Biochemist: The target is a dynein light chain from Lotharella: MSDAKRPEAKKPEAKKDQNLVVIKVCKMAENMADIAVKTMIEGLEQSNDLHQAADYVKKKFEADKFVDEASGEKISTKGVWHCCIGRKFGAFVTFAEGNYIQFYYRQLCVIIWKSS

The starting antibody Fv is: VH: QVQLVQSGGEVKKPGASVKVSCKASGYTSPNNVISWVRQAPGQGLEWMGWIDLNSGDTNYEQKFQGRVTMTTDTSTGTAYMELRSLTSDDTAVYYCARARLLYFENTLVLTMRVWGQGTTVTVSS VL: DIQLTQSPDSLAVSLGERATINCKSSQSLLNSNGEDYGLAWYQQKPGQPPKLLIYWASYRASGVPDRFSGSGSGTDFTLTISSLQAEDVAVYYCQQSYGGPVTFGGGTKVDIK

Predicted structure:
């Protein structure tokens, strides 16, 4: 596997389309990060209004009904959640440990976190 | 639950090709791909590449570029890996794995969360 | 390509004792935020496929016992089994995906002494 041969750049344009998700900061378990991204995309697909998309994410998380698709185990999202979506903004928030993610999707910056 | 079921073992002659199937069941998010990893007898793990079940996009390890083709059948949720021009060095167990592919700025992260049972390919004269 | 060197190649540990496995990367795996998301650990028992134990250097996968922990940063990473059990006899592999093609360490075989 690891030979000295020069590989093609994996620096990947492998998923260059408009559906690319780029995580900037992740302070949550991988399965929770997955549902955060997936839920945000669902919200954006259902509404052109960013406020409605953010509301969708908040309500889905607070419903606390997520299941890890690989293991079948519940992913707890119990608590008060928040979602911020925009193209250019600064934000610094206090969050419950292990319950924060910031990512880019379609040139939108998305932050999802739990205050408790 | 996500499960991966692979096709059965095969015995091939040098110069032949093999096509291994990997049926993925259950829902998948847009950040998931099927990664292929092989393991020669008594050896470690060797990554071959991945394919996105939805888009068909592929990324092959350079060693296999030109000899491997990964494809999908989206109607059945099945990924395929075909390896051509087999030699005895290709004797191995071939695994598919459902992997999460995440981009962290300039960093690609691939985590293989669920593995198939493996498909033994034996190449002998 | 980034090479991962595991040490030792094999080790024998008494039941209930601590097992320590090292993985050294030829290049730093730190991202621009100082985080090591590109390092994972897998367990492979005889005749079985690999199983994810640790992702992002230190996060335990679902269903993995607390005795398994990952630590380290940059180029030096450690998998620790705090109290070895009989079912932990396996080969352990580290894996990176930070620097291009995915690569694995050579494996560390863990046996009961």
């Amino acid at each position: 596997m690891s030979d000295a041969k020069r590989p093609e750049a994996k620096k990947p344009e492998a998923k260059k389309d408009q559906n690319l998700v780029v995580i900037k900061v992740c302070k949550m378990a991988e399965n929770m990060a997955d549902i955060a991204v997936k839920t945000m995309i669902e919200g954006l697909e259902q509404s052109n209004d960013l406020h409605q998309a953010a509301d969708y994410v908040k309500k889905k998380f607070e419903a606390d009904k997520f299941v890890d698709e690989a293991s079948g185990e519940k992913i707890s999202t119990k608590g008060v959640w928040h979602c911020c979506i925009g193209r250019k903004f600064g934000a610094f928030v206090t969050f419950a440990e292990g319950n924060y993610i910031q990512f880019y999707y379609r040139q939108l910056c998305v932050i999802i976190w739990k205050s408790s | 639950q996500v499960q991966l079921v692979q096709s059965g073992g095969e015995v091939k002659k040098p110069g032949a090709s093999v096509k291994v199937s990997c049926k993925a069941s259950g829902y998948t998010s847009p950040n998931n791909v099927i990664s292929w990893v092989r393991q020669a007898p008594g050896q470690g793990l060797e990554w071959m590449g991945w394919i996105d079940l939805n888009s068909g996009d592929t990324n092959y390890e350079q060693k296999f570029q030109g000899r491997v083709t990964m494809t999908t059948d989206t109607s059945t949720g099945t990924a395929y890996m075909e390896l051509r021009s087999l030699t005895s060095d290709d004797t191995a167990v071939y695994y598919c794995a459902r992997a999460r592919l995440l981009y962290f700025e300039n960093t690609l992260v691939l985590t293989m969360r669920v593995w198939g049972q493996g498909t033994t390919v034996t190449v002998s004269s | 390509d980034i090479q991962l060197t595991q040490s030792p190649d094999s080790l024998a540990v008494s039941l209930g004792e601590r097992a320590t496995i090292n993985c050294k990367s030829s290049q730093s795996l730190l991202n621009s935020n100082g985080e090591d998301y590109g390092l994972a650990w897998y367990q492979q028992k005889p005749g079985q496929p690999p199983k994810l134990l640790i992702y992002w250097a230190s996060y335990r996968a679902s269903g993995v016992p607390d005795r398994f922990s990952g630590s380290g940063s940059g180029t030096d990473f450690t998998l620790t089994i705090s109290s070895l059990q009989a079912e932990d006899v396996a080969v352990y592999y580290c894996q990176q995906s930070y620097g291009g093609p995915v690569t694995f360490g050579g494996g560390t075989k863990v046996d009961i002494k």

Where does it sit?

Structural biologist: The third heavy-chain loop pairs with the target strand at Ile23, while binder arginines meet the target's acidic Glu30, Asp34 and Glu69. All structures and outcomes here are computed, not measured. Binder residues carry HC or LC for heavy or light chain, with sequential numbering along each.

Biochemist: The first trial is HC Asn31Leu, in CDR-H1. How does binding shift, if at all?

Structural biologist: The asparagine has no stable target contact. Predicted binding shifts upward, so the mutation enters the parent sequence, our best so far. The pose adjusts, and leucine lies against target Val21, Asp34 and Val37, probably gaining by covering the two nonpolar valines.

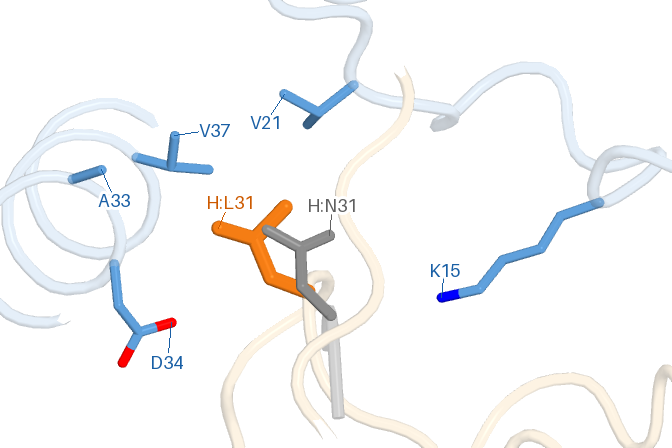
HC Asn31Leu, with the old side chain gray, the new one orange, and target residues including Val21, Asp34 and Val37 blue. Only one of the repeated predictions is pictured each time, with dashes for its possible hydrogen bonds; only those that persist from model to model count as bonds in the text.

Biochemist: How does HC Leu31Phe fare against that parent sequence?

Structural biologist: Leucine touches those three target residues. The variant is predicted to fare worse, so leucine stays. Phenylalanine reaches the same three, but contacts elsewhere with target Lys15 and Lys16 disappear. The ring may be too bulky.

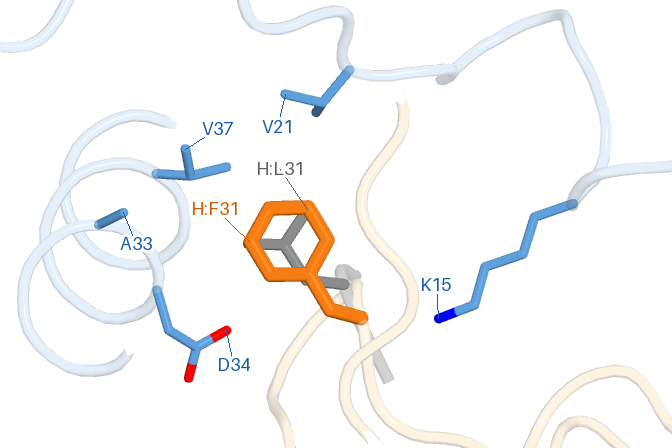
HC Leu31Phe beside target Val21, Asp34 and Val37.

Biochemist: Is the effect of HC Phe104Thr on affinity positive, negative or null?

Structural biologist: This CDR-H3 phenylalanine rests on target Ile23 and Cys26. The predicted effect is strongly negative, and phenylalanine stays. The variant has no reliable placement, so its contacts are unknown; losing a large nonpolar group on the strand is a plausible cause.

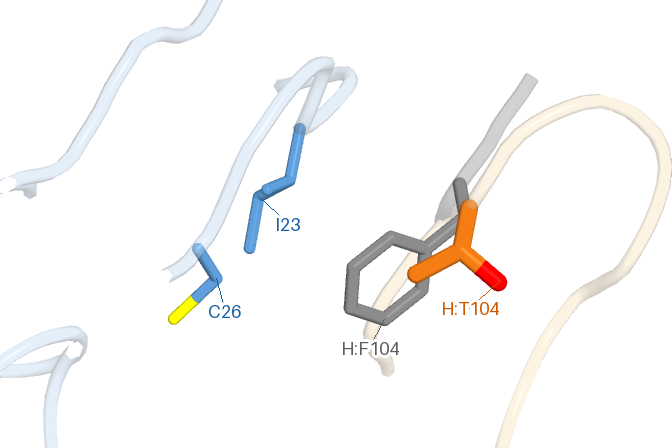
HC Phe104Thr laid onto the earlier pose, with target Ile23 and Cys26.

Biochemist: Does binding shift with HC Tyr103Arg next door?

Structural biologist: Tyrosine touches target Ala14, Lys15, Leu20 and Val22, and pairs backbones with Ile23. Modelled binding shifts upward, and arginine is carried forward. It keeps the Leu20 contact and backbone pairing, while the binder releases target Lys15 and Lys16. These contacts don't explain the gain.

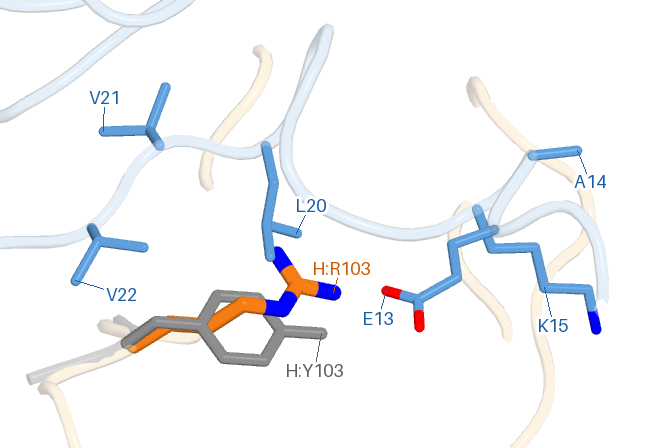
HC Tyr103Arg with target Ala14, Lys15, Leu20 and Val22.

Biochemist: How does HC Arg100Asn, also in CDR-H3, fare?

Structural biologist: Arginine lies against target Glu30 and Asp34, forming salt bridges with Asp34 and Glu69. The variant fares about equally in the prediction and isn't kept. Asparagine touches and hydrogen-bonds to Glu30, suggesting that those salt bridges are replaceable.

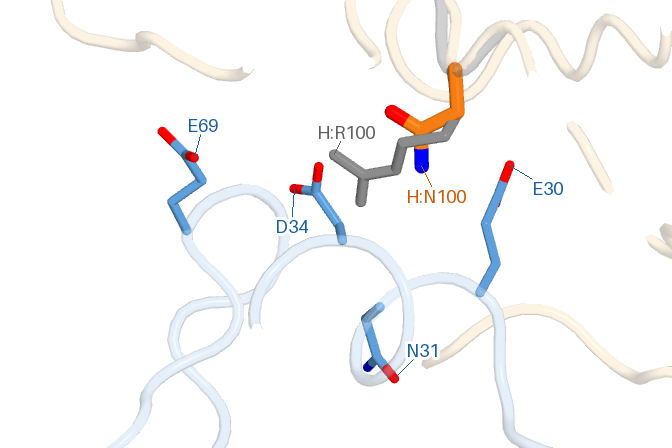
HC Arg100Asn near target Glu30, Asp34 and Glu69.

Biochemist: And the effect of HC Arg100Leu?

Structural biologist: It replaces the same salt-bridging arginine. The computed effect is positive, and leucine joins the parent sequence. It sits against target Glu30 and Asp34, while HC Leu102 gains contact with target Ile23. Leucine may cover the acids' carbon portions without the cost of stripping water from a polar side chain of its own.

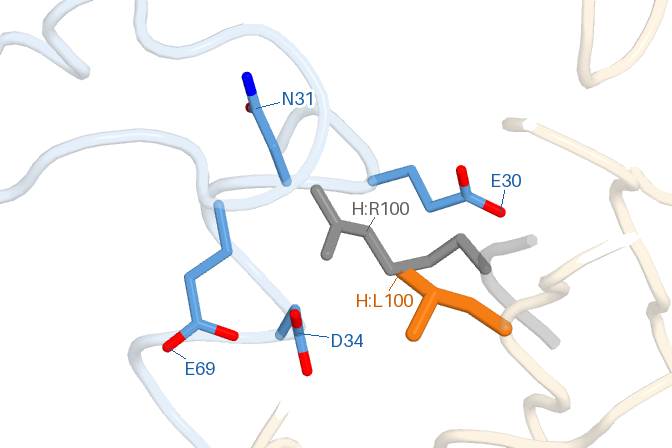
HC Arg100Leu near target Glu30, Asp34 and Glu69.

Biochemist: How does binding shift with HC Leu31Asp?

Structural biologist: Leucine now touches target Val37. Predicted binding shifts sharply downward, so leucine remains. Aspartate forms a salt bridge with target Lys38, but the pose moves, and HC Ser29 and Pro30 lose contacts with the target helix. The new charge pair apparently cannot make up for the lost packing.

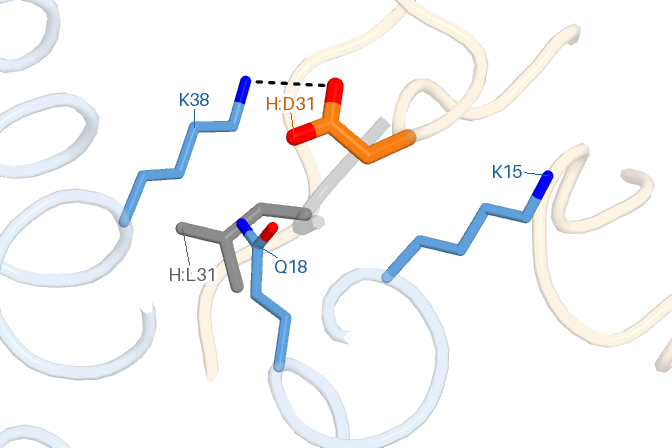
HC Leu31Asp, with the old binder laid onto the new pose, near target Lys15, Gln18 and Lys38.

Biochemist: How does LC Ser62Asn, in CDR-L2, fare?

Structural biologist: Serine hydrogen-bonds to target Glu73. The variant is expected to fare about equally, and serine stays. Asparagine bonds to the same glutamate, so either small polar group seems adequate.

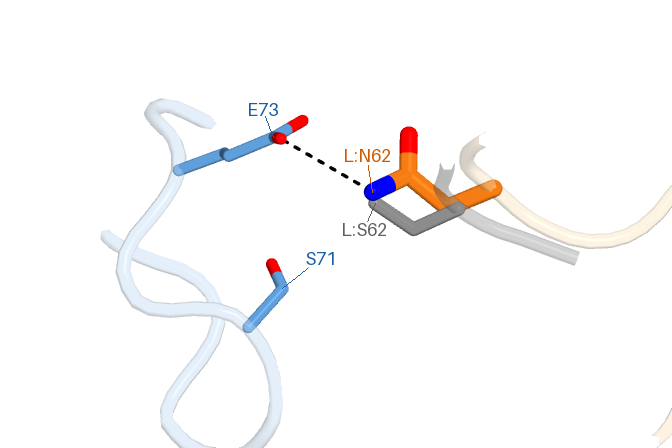
LC Ser62Asn beside target Ser71 and Glu73.

Biochemist: Is LC Trp56Lys, in the same loop, positive, negative or null?

Structural biologist: Tryptophan covers target Cys26, Ala29 and Glu30. The predicted effect is essentially null, leaving the parent sequence unchanged. Lysine hydrogen-bonds to the backbone of target Met28, and LC Tyr55 picks up target Ala29, perhaps compensating for the missing ring.

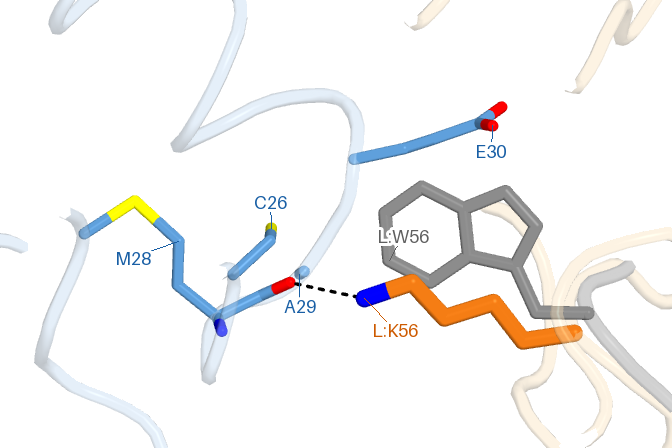
LC Trp56Lys with target Cys26, Met28, Ala29 and Glu30.

Biochemist: Does HC Leu31Phe shift binding in the current parent sequence?

Structural biologist: Here leucine's partner is target Val37. Computed binding shifts downward, and leucine is retained. Phenylalanine reaches target Gln18, Val21 and Val37, but the pose moves and HC Pro30 loses target Ile41. Again, the ring may be awkward to accommodate despite its wider reach.

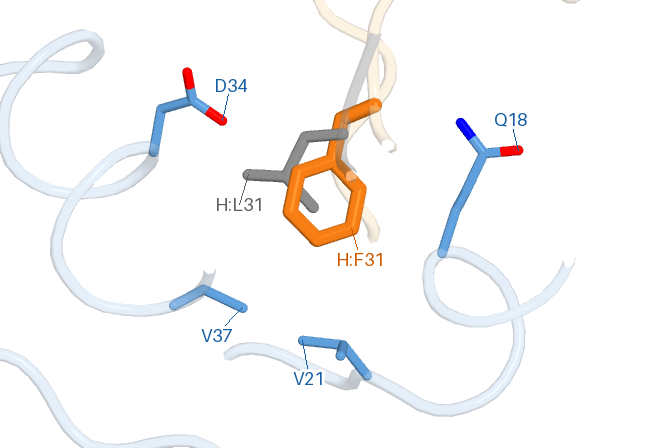
HC Leu31Phe among target Gln18, Val21, Asp34 and Val37.

Biochemist: How does LC Gly99Asn, in CDR-L3, fare?

Structural biologist: Glycine makes no lasting target contact. The variant is modelled to fare about equally and is set aside. Asparagine makes none either, which probably explains the result.

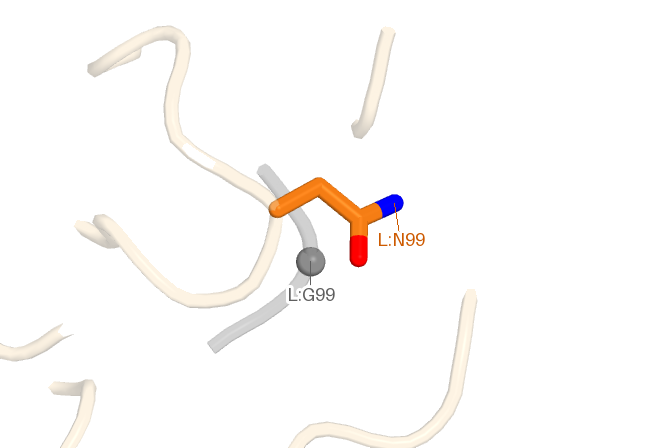
LC Gly99Asn, with no target residue close enough to draw.

Biochemist: What is the effect of LC Asp36Asn, in CDR-L1?

Structural biologist: This aspartate also lacks a consistent target partner. The predicted effect is about null, so it stays. Asparagine remains out of contact, and removing the charge seems unimportant, although some contacts rearrange elsewhere.

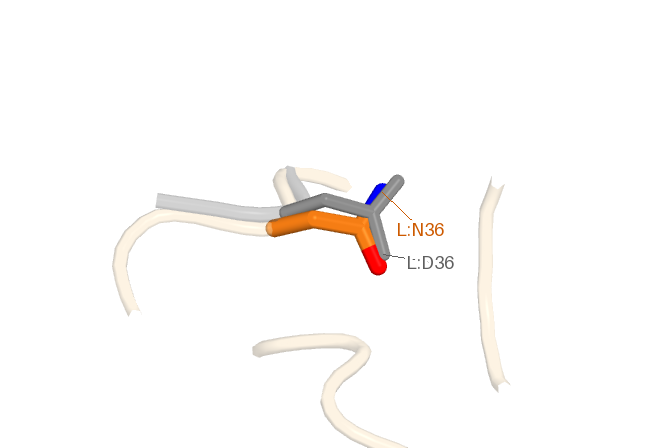
LC Asp36Asn, with no target residue near enough to show.

Biochemist: How does binding shift with HC Arg103Gly?

Structural biologist: Arginine touches target Leu20 and pairs backbones with Ile23. Expected binding shifts steeply downward, so arginine stays. Glycine keeps the backbone bond but loses the packing, and the pose changes. Tyrosine and arginine both offer a substantial side chain; glycine probably leaves the loop too flexible and poorly supported.

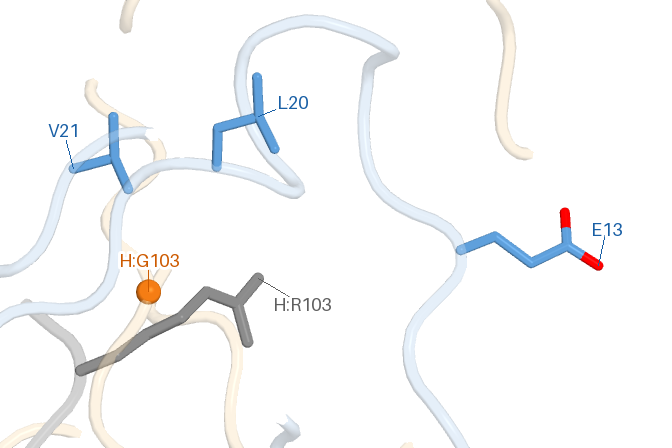
HC Arg103Gly near target Glu13, Leu20 and Val21.

Biochemist: How does HC Phe104Val fare?

Structural biologist: Phenylalanine rests on target Ile23. The variant is predicted to fare far worse and is dropped. Valine still touches Ile23, but the pose moves and HC Arg103 loses target Leu20. Together with threonine, this suggests that a small branched side chain cannot replace the ring, even when nonpolar.

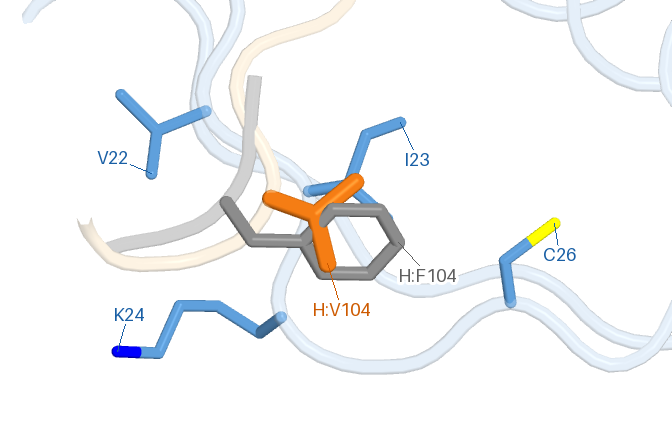
HC Phe104Val beside target Val22, Ile23, Lys24 and Cys26.

Biochemist: Is HC Thr28Arg, in CDR-H1, positive, negative or null?

Structural biologist: Threonine hydrogen-bonds to target Lys38 and Glu69. The computed effect is positive, and the mutation is kept. Arginine bonds to Lys38 through its own backbone, while HC Val2 gains a backbone bond with target Ala70 and HC Arg113 settles against target Glu30. The new side chain forms no salt bridge, so the benefit may be indirect.

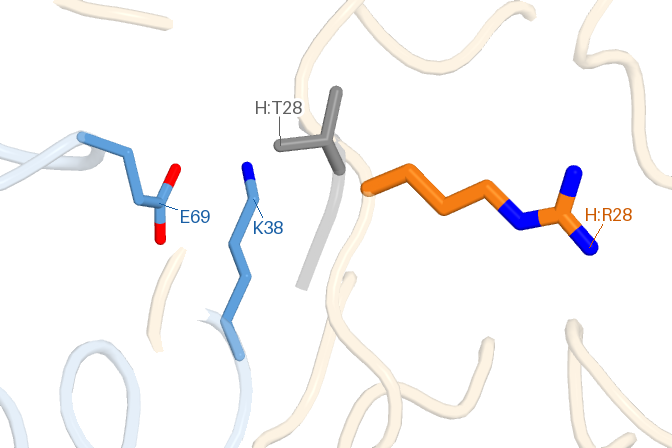
HC Thr28Arg with target Lys38 and Glu69.

Biochemist: Which design is best overall?

Structural biologist: The one combining HC Thr28Arg, Asn31Leu, Arg100Leu and Tyr103Arg. It is predicted to be far better than the start, with a confidently modelled interface: VH: QVQLVQSGGEVKKPGASVKVSCKASGYRSPLNVISWVRQAPGQGLEWMGWIDLNSGDTNYEQKFQGRVTMTTDTSTGTAYMELRSLTSDDTAVYYCARALLLRFENTLVLTMRVWGQGTTVTVSS VL: DIQLTQSPDSLAVSLGERATINCKSSQSLLNSNGEDYGLAWYQQKPGQPPKLLIYWASYRASGVPDRFSGSGSGTDFTLTISSLQAEDVAVYYCQQSYGGPVTFGGGTKVDIK

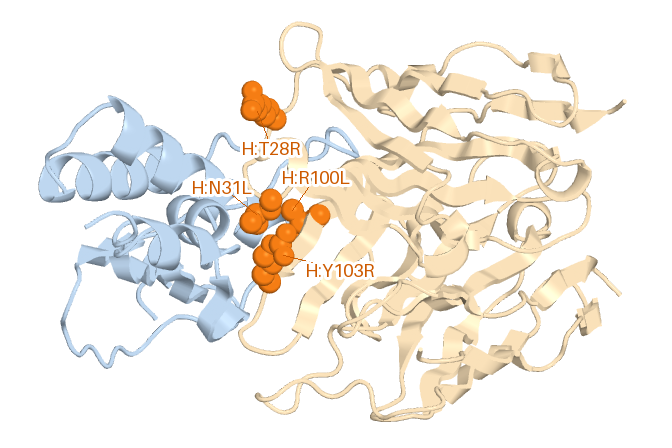
The final complex, with the target pale blue, the binder pale orange and side chains that differ from the start as orange spheres.

Biochemist: So what does this target want from a binder?

Structural biologist: The predictions favor backbone pairing with target Ile23, supported by phenylalanine at HC 104 and a long side chain at HC 103, arginine over tyrosine. Along the target helix, they favor leucine at HC 31 against Val37 and nearby Val21, and leucine at HC 100 over Glu30 and Asp34. Arginine is preferred to threonine at HC 28. HC Arg98 and Arg113 supply salt bridges to the target's acids, though no trial tests them, and the light-chain mutations tried make little difference.

They argue against small branched residues at HC 104, glycine at HC 103, and aspartate or phenylalanine at HC 31. Even on this charged surface, a side chain's fit appears to matter more than an extra salt bridge.